The target is a DUF721 domain-containing protein from Candidatus Magasanikbacteria, possibly just one domain of it: MNSMLDILNSRQNQSALVRGVTAAMIVTAANEILLKRFGKEILEHASAAYVRNETLCIACLSSIAAQEIKLIEQNFLDELNREIPRANLKKIRYLS

We start from this 82-residue minibinder: MNLTKEEKRAERKAERKENRETLKELVKKYPGEARKVAQAFEKQKEIIKKFGDEEEGLEFLEEQKDFLKDLIEILKEHEKNQ

Computed backbone of the complex, before any changes:
Amino acid sequence: MNSMLDILNSRQNQSALVRGVTAAMIVTAANEILLKRFGKEILEHASAAYVRNETLCIACLSSIAAQEIKLIEQNFLDELNREIPRANLKKIRYLS
Amino acid sequence: MNLTKEEKRAERKAERKENRETLKELVKKYPGEARKVAQAFEKQKEIIKKFGDEEEGLEFLEEQKDFLKDLIEILKEHEKNQ
Repeated sequence: MNSMLDILNSRQNQSALVRGVTAAMIVTAANEILLKRFGKEILEHASAAYVRNETLCIACLSSIAAQEIKLIEQNFLDELNREIPRANLKKIRYLS
Repeated sequence: MNLTKEEKRAERKAERKENRETLKELVKKYPGEARKVAQAFEKQKEIIKKFGDEEEGLEFLEEQKDFLKDLIEILKEHEKNQ
């Protein structure tokens, strides 16, 4: 895959740039996984918001949505880390 | 860290200048992906501001503000020249 990550792999002195692009890609992929696993309606109640300190933060408007994602949390992280290996996500934080 | 205030400011300025050059390359080579990155940031900003007092999210936005500003500016310039 030719992607922006190919250019970033050689830019070790540009950590803010790499973090910014990577964070945007992770959040985009996370919202796609939410759609795939739970269907379109979950996106009315949950959205991946940002990534910081190896933590994916998902904004949840409903405790039921948060509980459903939490039940598969490790599988969710594993899928994200396979799609974007440099993400190296360790946990999900649920914002409510 | 042994760096003075002036050395830290110069280092950030140099990093931002280098980042702008890399962003021009990214936008030139992958304009569609670059637009998606900018769109994702605008969405992130919208969500984080809804949760107003969430300090980690606000710190994320502050850390990325120059990157986002430069990316949007470079995308606008690229589209004008197309």

The site has a largely nonpolar helical face, running from target Met4 and Ile7 through Leu17 to Val27, and a sheet carrying Tyr50, Arg52 and Arg93. Three binder helices lie across it. Every structure and effect here comes from computational prediction, with nothing measured.

## Mutant 1

We begin with Glu25→Asn in binder helix 1, Val37→Tyr and Gln44→Pro in helix 2, and Glu54→Asp in a loop. The glutamates pair with target Arg11 and Arg93, Val37 touches target Val21 and Ala24, and Gln44 meets target Val27.

With these edits, predicted binding appears greatly diminished. The pose shifts, both salt bridges vanish, and Tyr37 reaches target Met4 and Leu17. A bulky ring and a helix-disrupting proline are both plausible culprits.

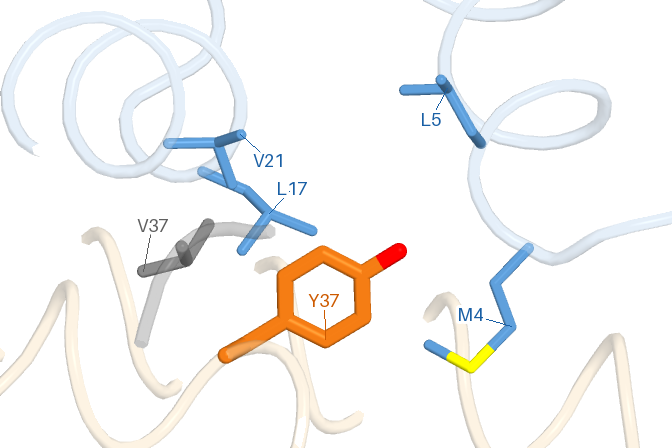
Val37→Tyr near target Met4, Leu17 and Val21, with the old binder overlaid on the new pose: old side chain gray, new orange, target blue. Throughout, dashed lines are the polar contacts of just the one model drawn; the description keeps to bonds found in a majority of the models.

## Mutant 2

The edits are Lys29→Met, Tyr30→Trp, Phe41→Tyr and Glu56→Ser. The old residues touch, respectively, target Ile7, the N-terminal stretch, Gly20 and Ala24, and Tyr50 and Arg52.

The modelled complex holds about as before. Trp30 still covers target Met4 and Ile7, while Tyr41 and Ser56 add hydrogen bonds, perhaps offsetting the lost Arg52 salt bridge. The start remains the running best.

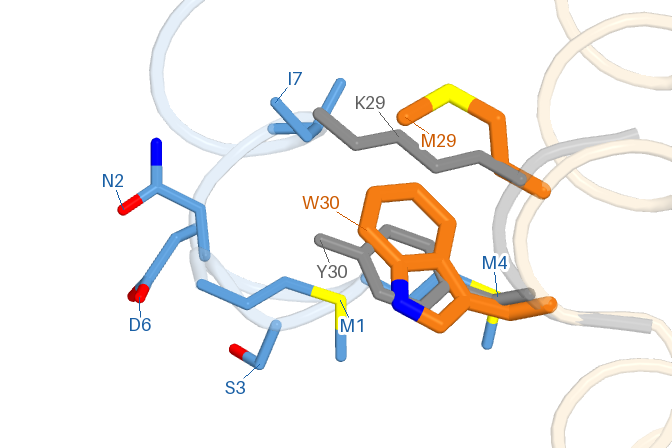
Tyr30→Trp and Lys29→Met beside target Ser3, Met4 and Ile7.

## Mutant 3

Next come Glu15→Gln, Leu26→Met, Glu54→Asp and Glu59→Asp. Glu15 grazes target Asn13, and Leu26 rests on target Met4, Ile7 and Leu8. Glu54 and Glu59 pair with target Arg93 and Arg52.

The predicted outcome is an improvement, and all four edits enter the running best. Flexible Met26 trades target Leu8 for Val21, Asp54 keeps its predecessor's partners, and Asp59 loses its salt bridge. Repacking may help, but no edit can be credited alone.

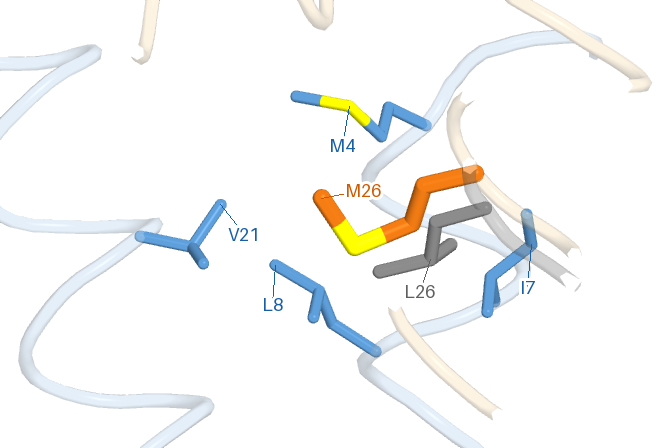
Leu26→Met among target Met4, Ile7, Leu8 and Val21.

## Mutant 4

Here we have Ala40→Thr, facing target Ala24, and Glu56→Asp, in helix 3 against target Tyr50 and Arg52.

In their presence, predicted binding appears essentially unaffected. Thr40 adds a hydrogen bond to target Thr28, and Asp56 pairs with Arg52 but leaves Tyr50. Extra polar contacts need not pay, perhaps because they replace bonds to water. Neither edit is kept.

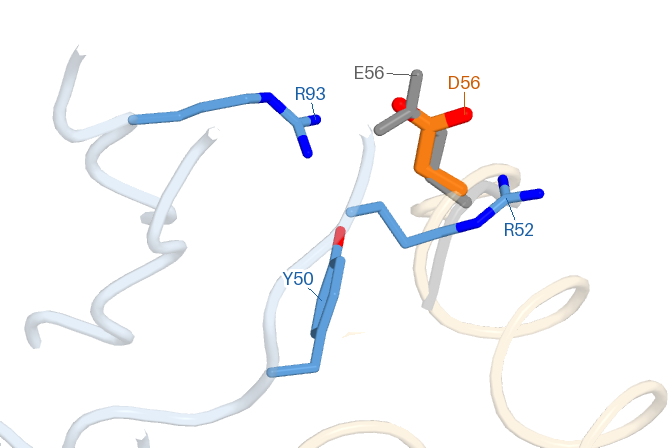
Glu56→Asp near target Tyr50, Arg52 and Arg93.

## Mutant 5

This mutant carries Val37→Trp, Lys43→Gly, Gly57→Asn and Phe67→Tyr. Val37 touches target Met4 and Val21, Lys43 is peripheral, Gly57's backbone bonds to target Tyr50, and Phe67 covers target Ala16 and Leu17.

Owing to these edits, the modelled complex weakens sharply. Trp37 spreads across the target's helical face, while the backbone bond at 57 disappears. A large ring at 37 again accompanies a steep decline, suggesting limited room, though glycine could also loosen helix 2.

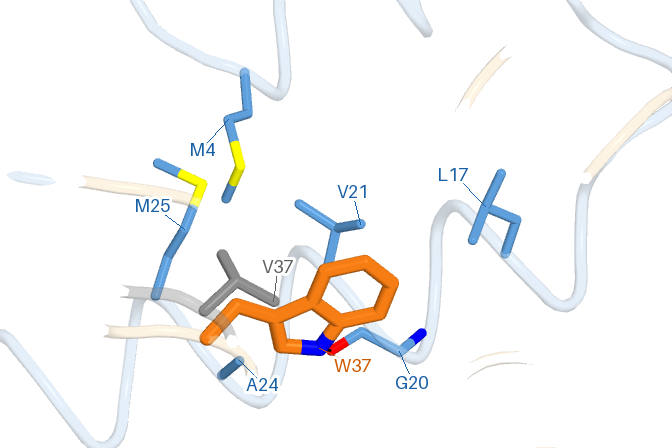
Val37→Trp against target Met4, Leu17, Gly20, Val21 and Ala24.

## Mutant 6

Now the binder receives Met26→Ile, Lys29→Asp, Ala34→Trp and Lys36→Gln. Met26 and Lys29 share target Ile7, Ala34 grazes target Met4, and Lys36 has no steady partner.

The result is a decline in predicted binding. Trp34 occupies target Met4 and Val21, which residue 26 gives up, and binder Glu18 and Asn19 lose their bonds to target Gln14. The added bulk may displace helix 1.

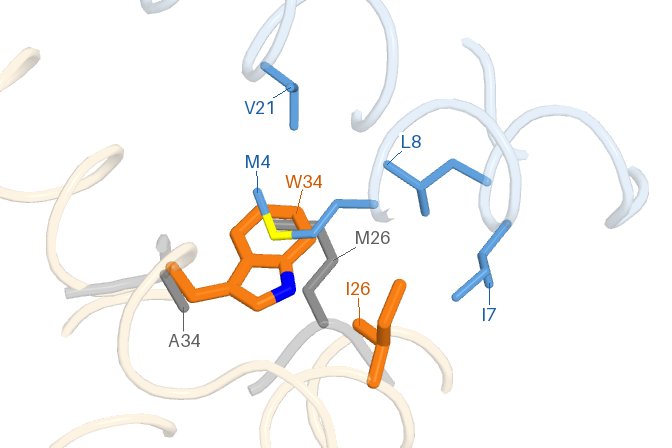
Met26→Ile and Ala34→Trp near target Met4, Ile7, Leu8 and Val21, with the old binder overlaid on the new pose.

## Mutant 7

Phe41→Met replaces a ring lying on target Gly20 and Ala24, and Lys65→Glu reverses a charge without steady target contact.

Computed binding appears much the same. Met41 only brushes Ala24, while binder Phe67 shifts onto target Gly20 and Val21, possibly compensating. The running best stands.

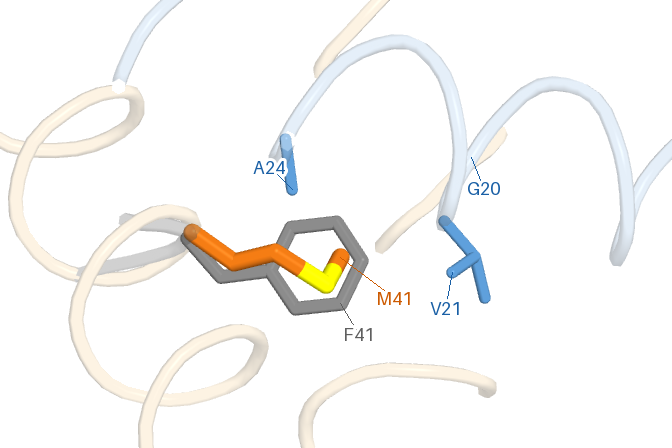
Phe41→Met near target Gly20, Val21 and Ala24.

## Mutant 8

Phe51→His alters a loop residue resting on target Ala59, Leu61, Leu95 and Ser96. Phe67→Thr alters helix 3, over target Ala16 and Leu17.

With this pair, the modelled complex strengthens, and both edits join the running best. His51 retains only Leu95, and Thr67 hardly reaches Leu17. However, binder Glu56 and Glu63 gain salt bridges to target Arg52 and Arg19, and Gln64 bonds to Ala16's backbone. Smaller side chains may let helix 3 settle better.

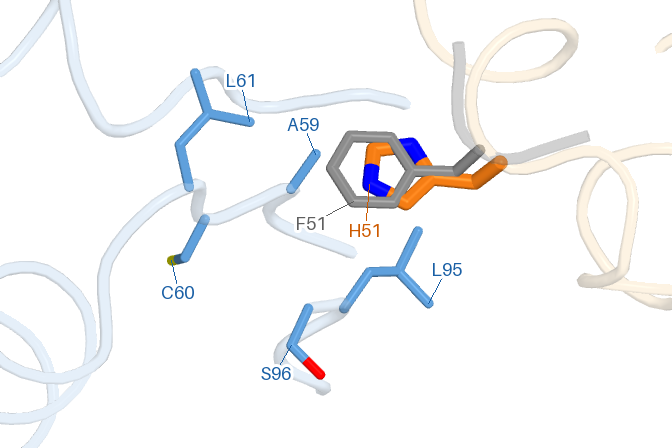
Phe51→His near target Ala59, Leu61, Leu95 and Ser96.

## Mutant 9

We turn to Glu33→Ser and Phe60→Glu. Glu33 bonds to the backbone of target Met4, and Phe60 lies against target Ala23, Tyr50 and Arg52.

The computed outcome is a decline. Ser33 loses the backbone bond, and Glu60 pairs with target Arg19 and Arg52 but abandons Ala23. Charge may be a poor substitute for the ring's broad nonpolar surface.

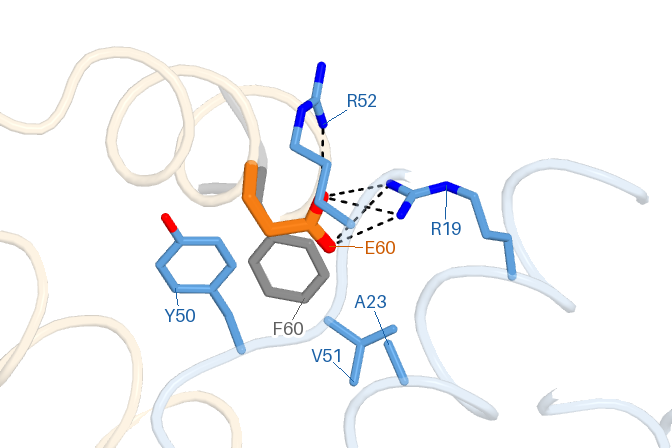
Phe60→Glu among target Arg19, Ala23, Tyr50 and Arg52.

## Mutant 10

The edits are Tyr30→Leu and Phe41→Leu. Tyr30 covers target Asn2 through Met4 and Ile7, bonding to Ser3's backbone, while Phe41 touches target Gly20.

Predicted binding appears unaffected, and neither edit is retained. Leu30 still covers Asn2 through Met4, and Leu41 makes only light contact. Neither position seems to require an aromatic ring.

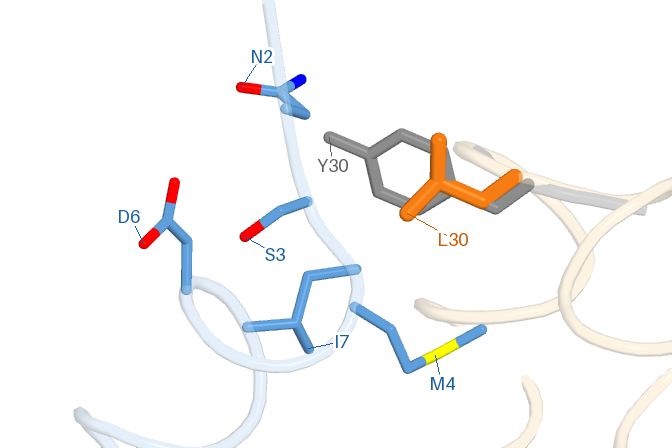
Tyr30→Leu beside target Asn2, Ser3, Met4 and Ile7.

## Mutant 11

Asp54→Asn neutralizes a residue touching target Tyr50, Arg93 and Leu95. Phe60→Val shrinks the side chain against target Ala23, Tyr50 and Arg52.

Owing to these edits, the predicted complex weakens. Both new residues keep only Tyr50. The missing salt bridge and the reduced packing could each contribute.

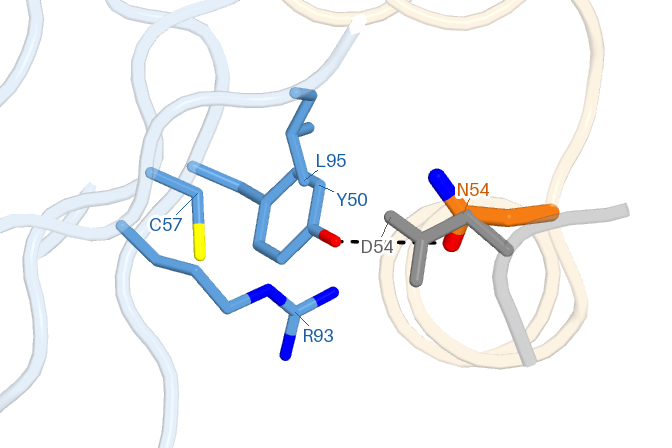
Asp54→Asn near target Tyr50, Arg93 and Leu95.

## Mutant 12

Tyr30→Asn changes the cover over the target's N-terminus, and Glu63→Gln changes the partner of target Arg19 and Arg52.

Binding is predicted to decline. Asn30 merely hydrogen-bonds to target Ser3, and Gln63 has no steady contact. Either nonpolar coverage or charge pairing, or both, probably matters.

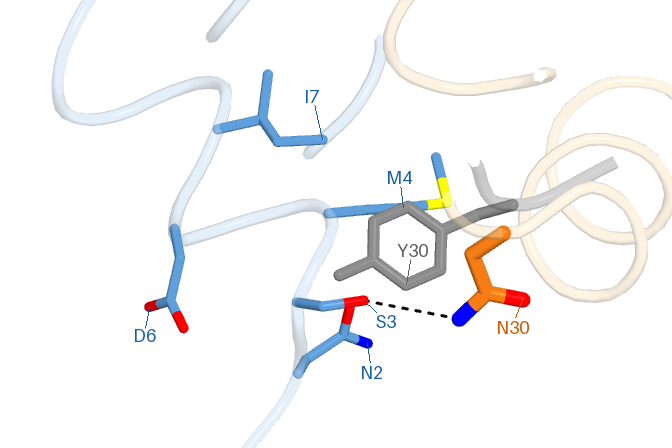
Tyr30→Asn beside target Ser3, Met4 and Ile7.

## Mutant 13

Here Glu18→Asp shortens a helix 1 residue bonding to target Asn13 and Gln14, and Glu33→Tyr replaces one bonding to target Met4's backbone.

In their presence, modelled binding appears diminished. Asp18 keeps only its backbone bond to Gln14, and Tyr33 touches Met4 without hydrogen bonding. Glutamate's reach may help, although mutants 2 and 10 lose that Met4 bond without evident cost.

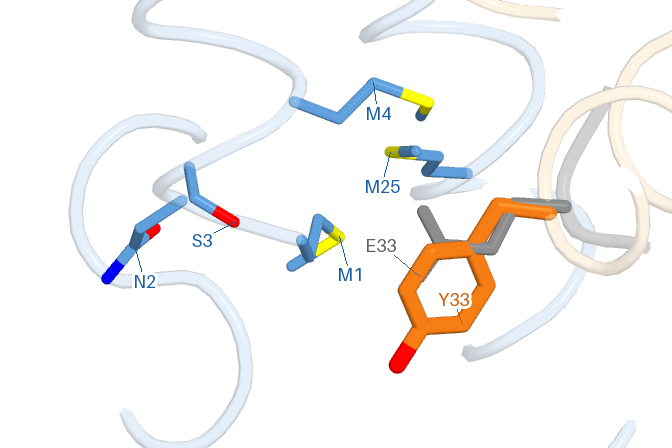
Glu33→Tyr near target Ser3, Met4 and Met25.

## Mutant 14

This mutant combines Gln15→Asn, Phe41→Met, Glu56→Asp and Gln64→Asn. Gln15 grazes target Asn13, Phe41 and Gln64 meet target Gly20, and Glu56 touches target Tyr50 and Arg52.

The computed complex stays about as stable, so the running best stands. All four contacts loosen, and binder Glu63 loses target Arg19. These interactions seem dispensable here.

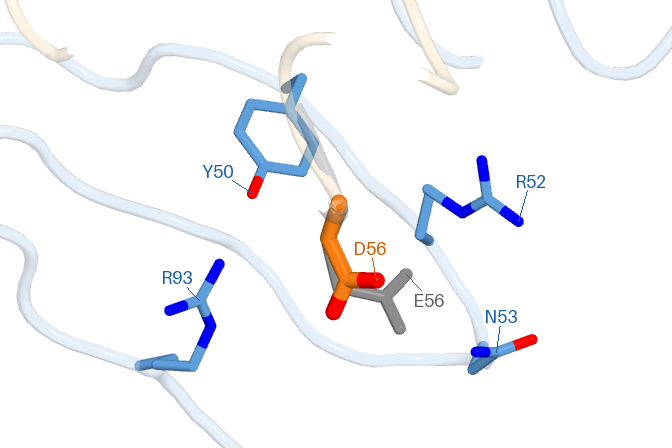
Glu56→Asp near target Tyr50, Arg52 and Arg93.

## Mutant 15

Tyr30→Ala removes the ring over the target's N-terminus, and Ala34→Arg enlarges a residue just reaching target Met4.

The predicted outcome is a decline. Ala30 keeps only Met4, and Arg34 gains no contact. Since tryptophan and leucine are tolerated at 30, nonpolar bulk seems useful there, though arginine may share the blame.

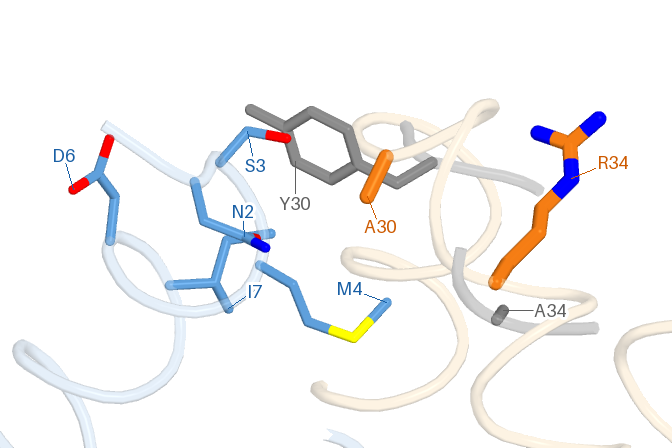
Tyr30→Ala and Ala34→Arg near target Ser3, Met4 and Ile7.

## Mutant 16

The edits are Glu18→Asp, Glu33→Asp, Ala40→Ile and Glu63→Phe. The old residues meet, respectively, target Asn13 and Gln14, Met4, Ala24, and Arg19 and Arg52.

Together they leave predicted binding greatly diminished. Both aspartates lose hydrogen bonds, Ile40 reaches target Val27, and Phe63 trades its salt bridges for target Leu17. Binder Asp54 also leaves target Tyr50 and Arg93. The added nonpolar contact apparently cannot repay these polar losses.

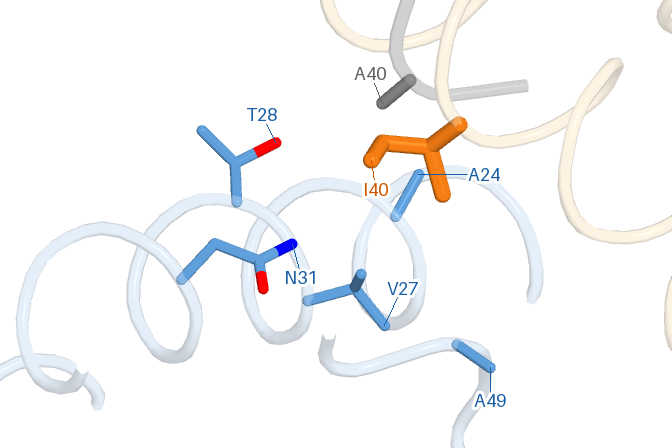
Ala40→Ile near target Ala24, Val27 and Thr28.

## Mutant 17

Met26→Ala trims the side chain against target Met4, Ile7 and Val21, and Asp59→Leu replaces one grazing target Arg52.

The modelled complex holds as before, and neither edit is kept. Ala26 retains only Met4, and Leu59 stays peripheral. Binder Thr22, Glu33 and Ala34 gain packing, perhaps compensating, so methionine itself seems unnecessary.

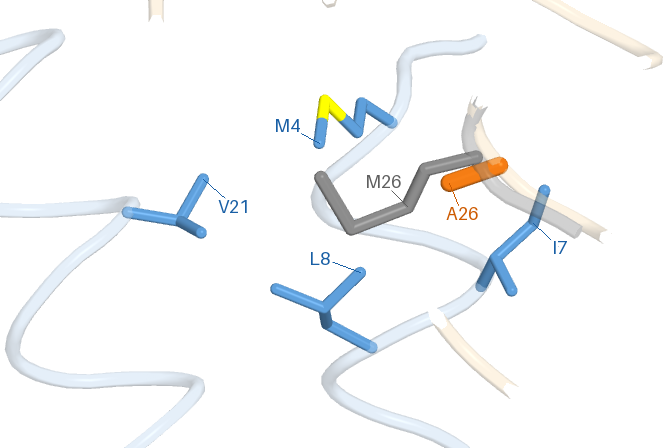
Met26→Ala near target Met4, Ile7, Leu8 and Val21.

## The overall best

The overall best is mutant 8, predicted to bind far better than the start: MNLTKEEKRAERKAQRKENRETLKEMVKKYPGEARKVAQAFEKQKEIIKKHGDDEEGLDFLEEQKDTLKDLIEILKEHEKNQ

It carries Glu15→Gln, Leu26→Met, Phe51→His, Glu54→Asp, Glu59→Asp and Phe67→Thr.

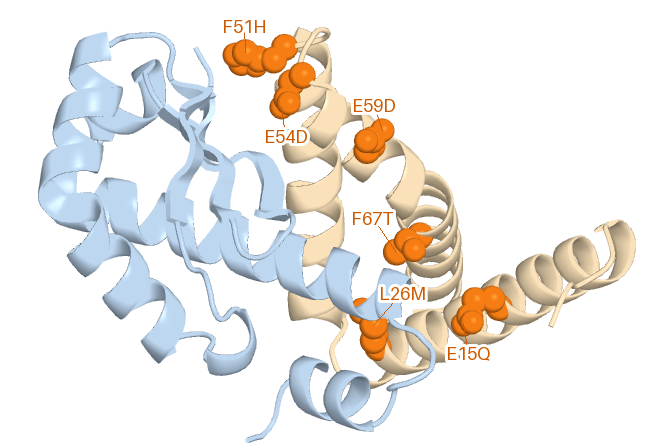
The whole final complex, target pale blue and binder pale orange, with side chains differing from the start as orange spheres.

So what does this target want? Because the edits come in groups, each preference is an inference. On the helical face, the predictions favor a sizeable hydrophobic side chain at binder position 30, over target Met4, with compact residues at 34 and 37. They favor keeping binder Glu18 and Glu33, which reach target Gln14 and Met4.

Toward the sheet, they favor binder Phe60 against target Ala23 and Tyr50, an acid at 54 for target Arg93, and Glu63 between target Arg19 and Arg52. The smaller pair His51 and Thr67 is preferred to phenylalanines, while binder positions 41, 56 and 59 look permissive.

The predictions argue against large rings at 34 or 37, a small residue at 30, and removing the charges at 54 and 63. Proline or glycine within helix 2 is also suspect.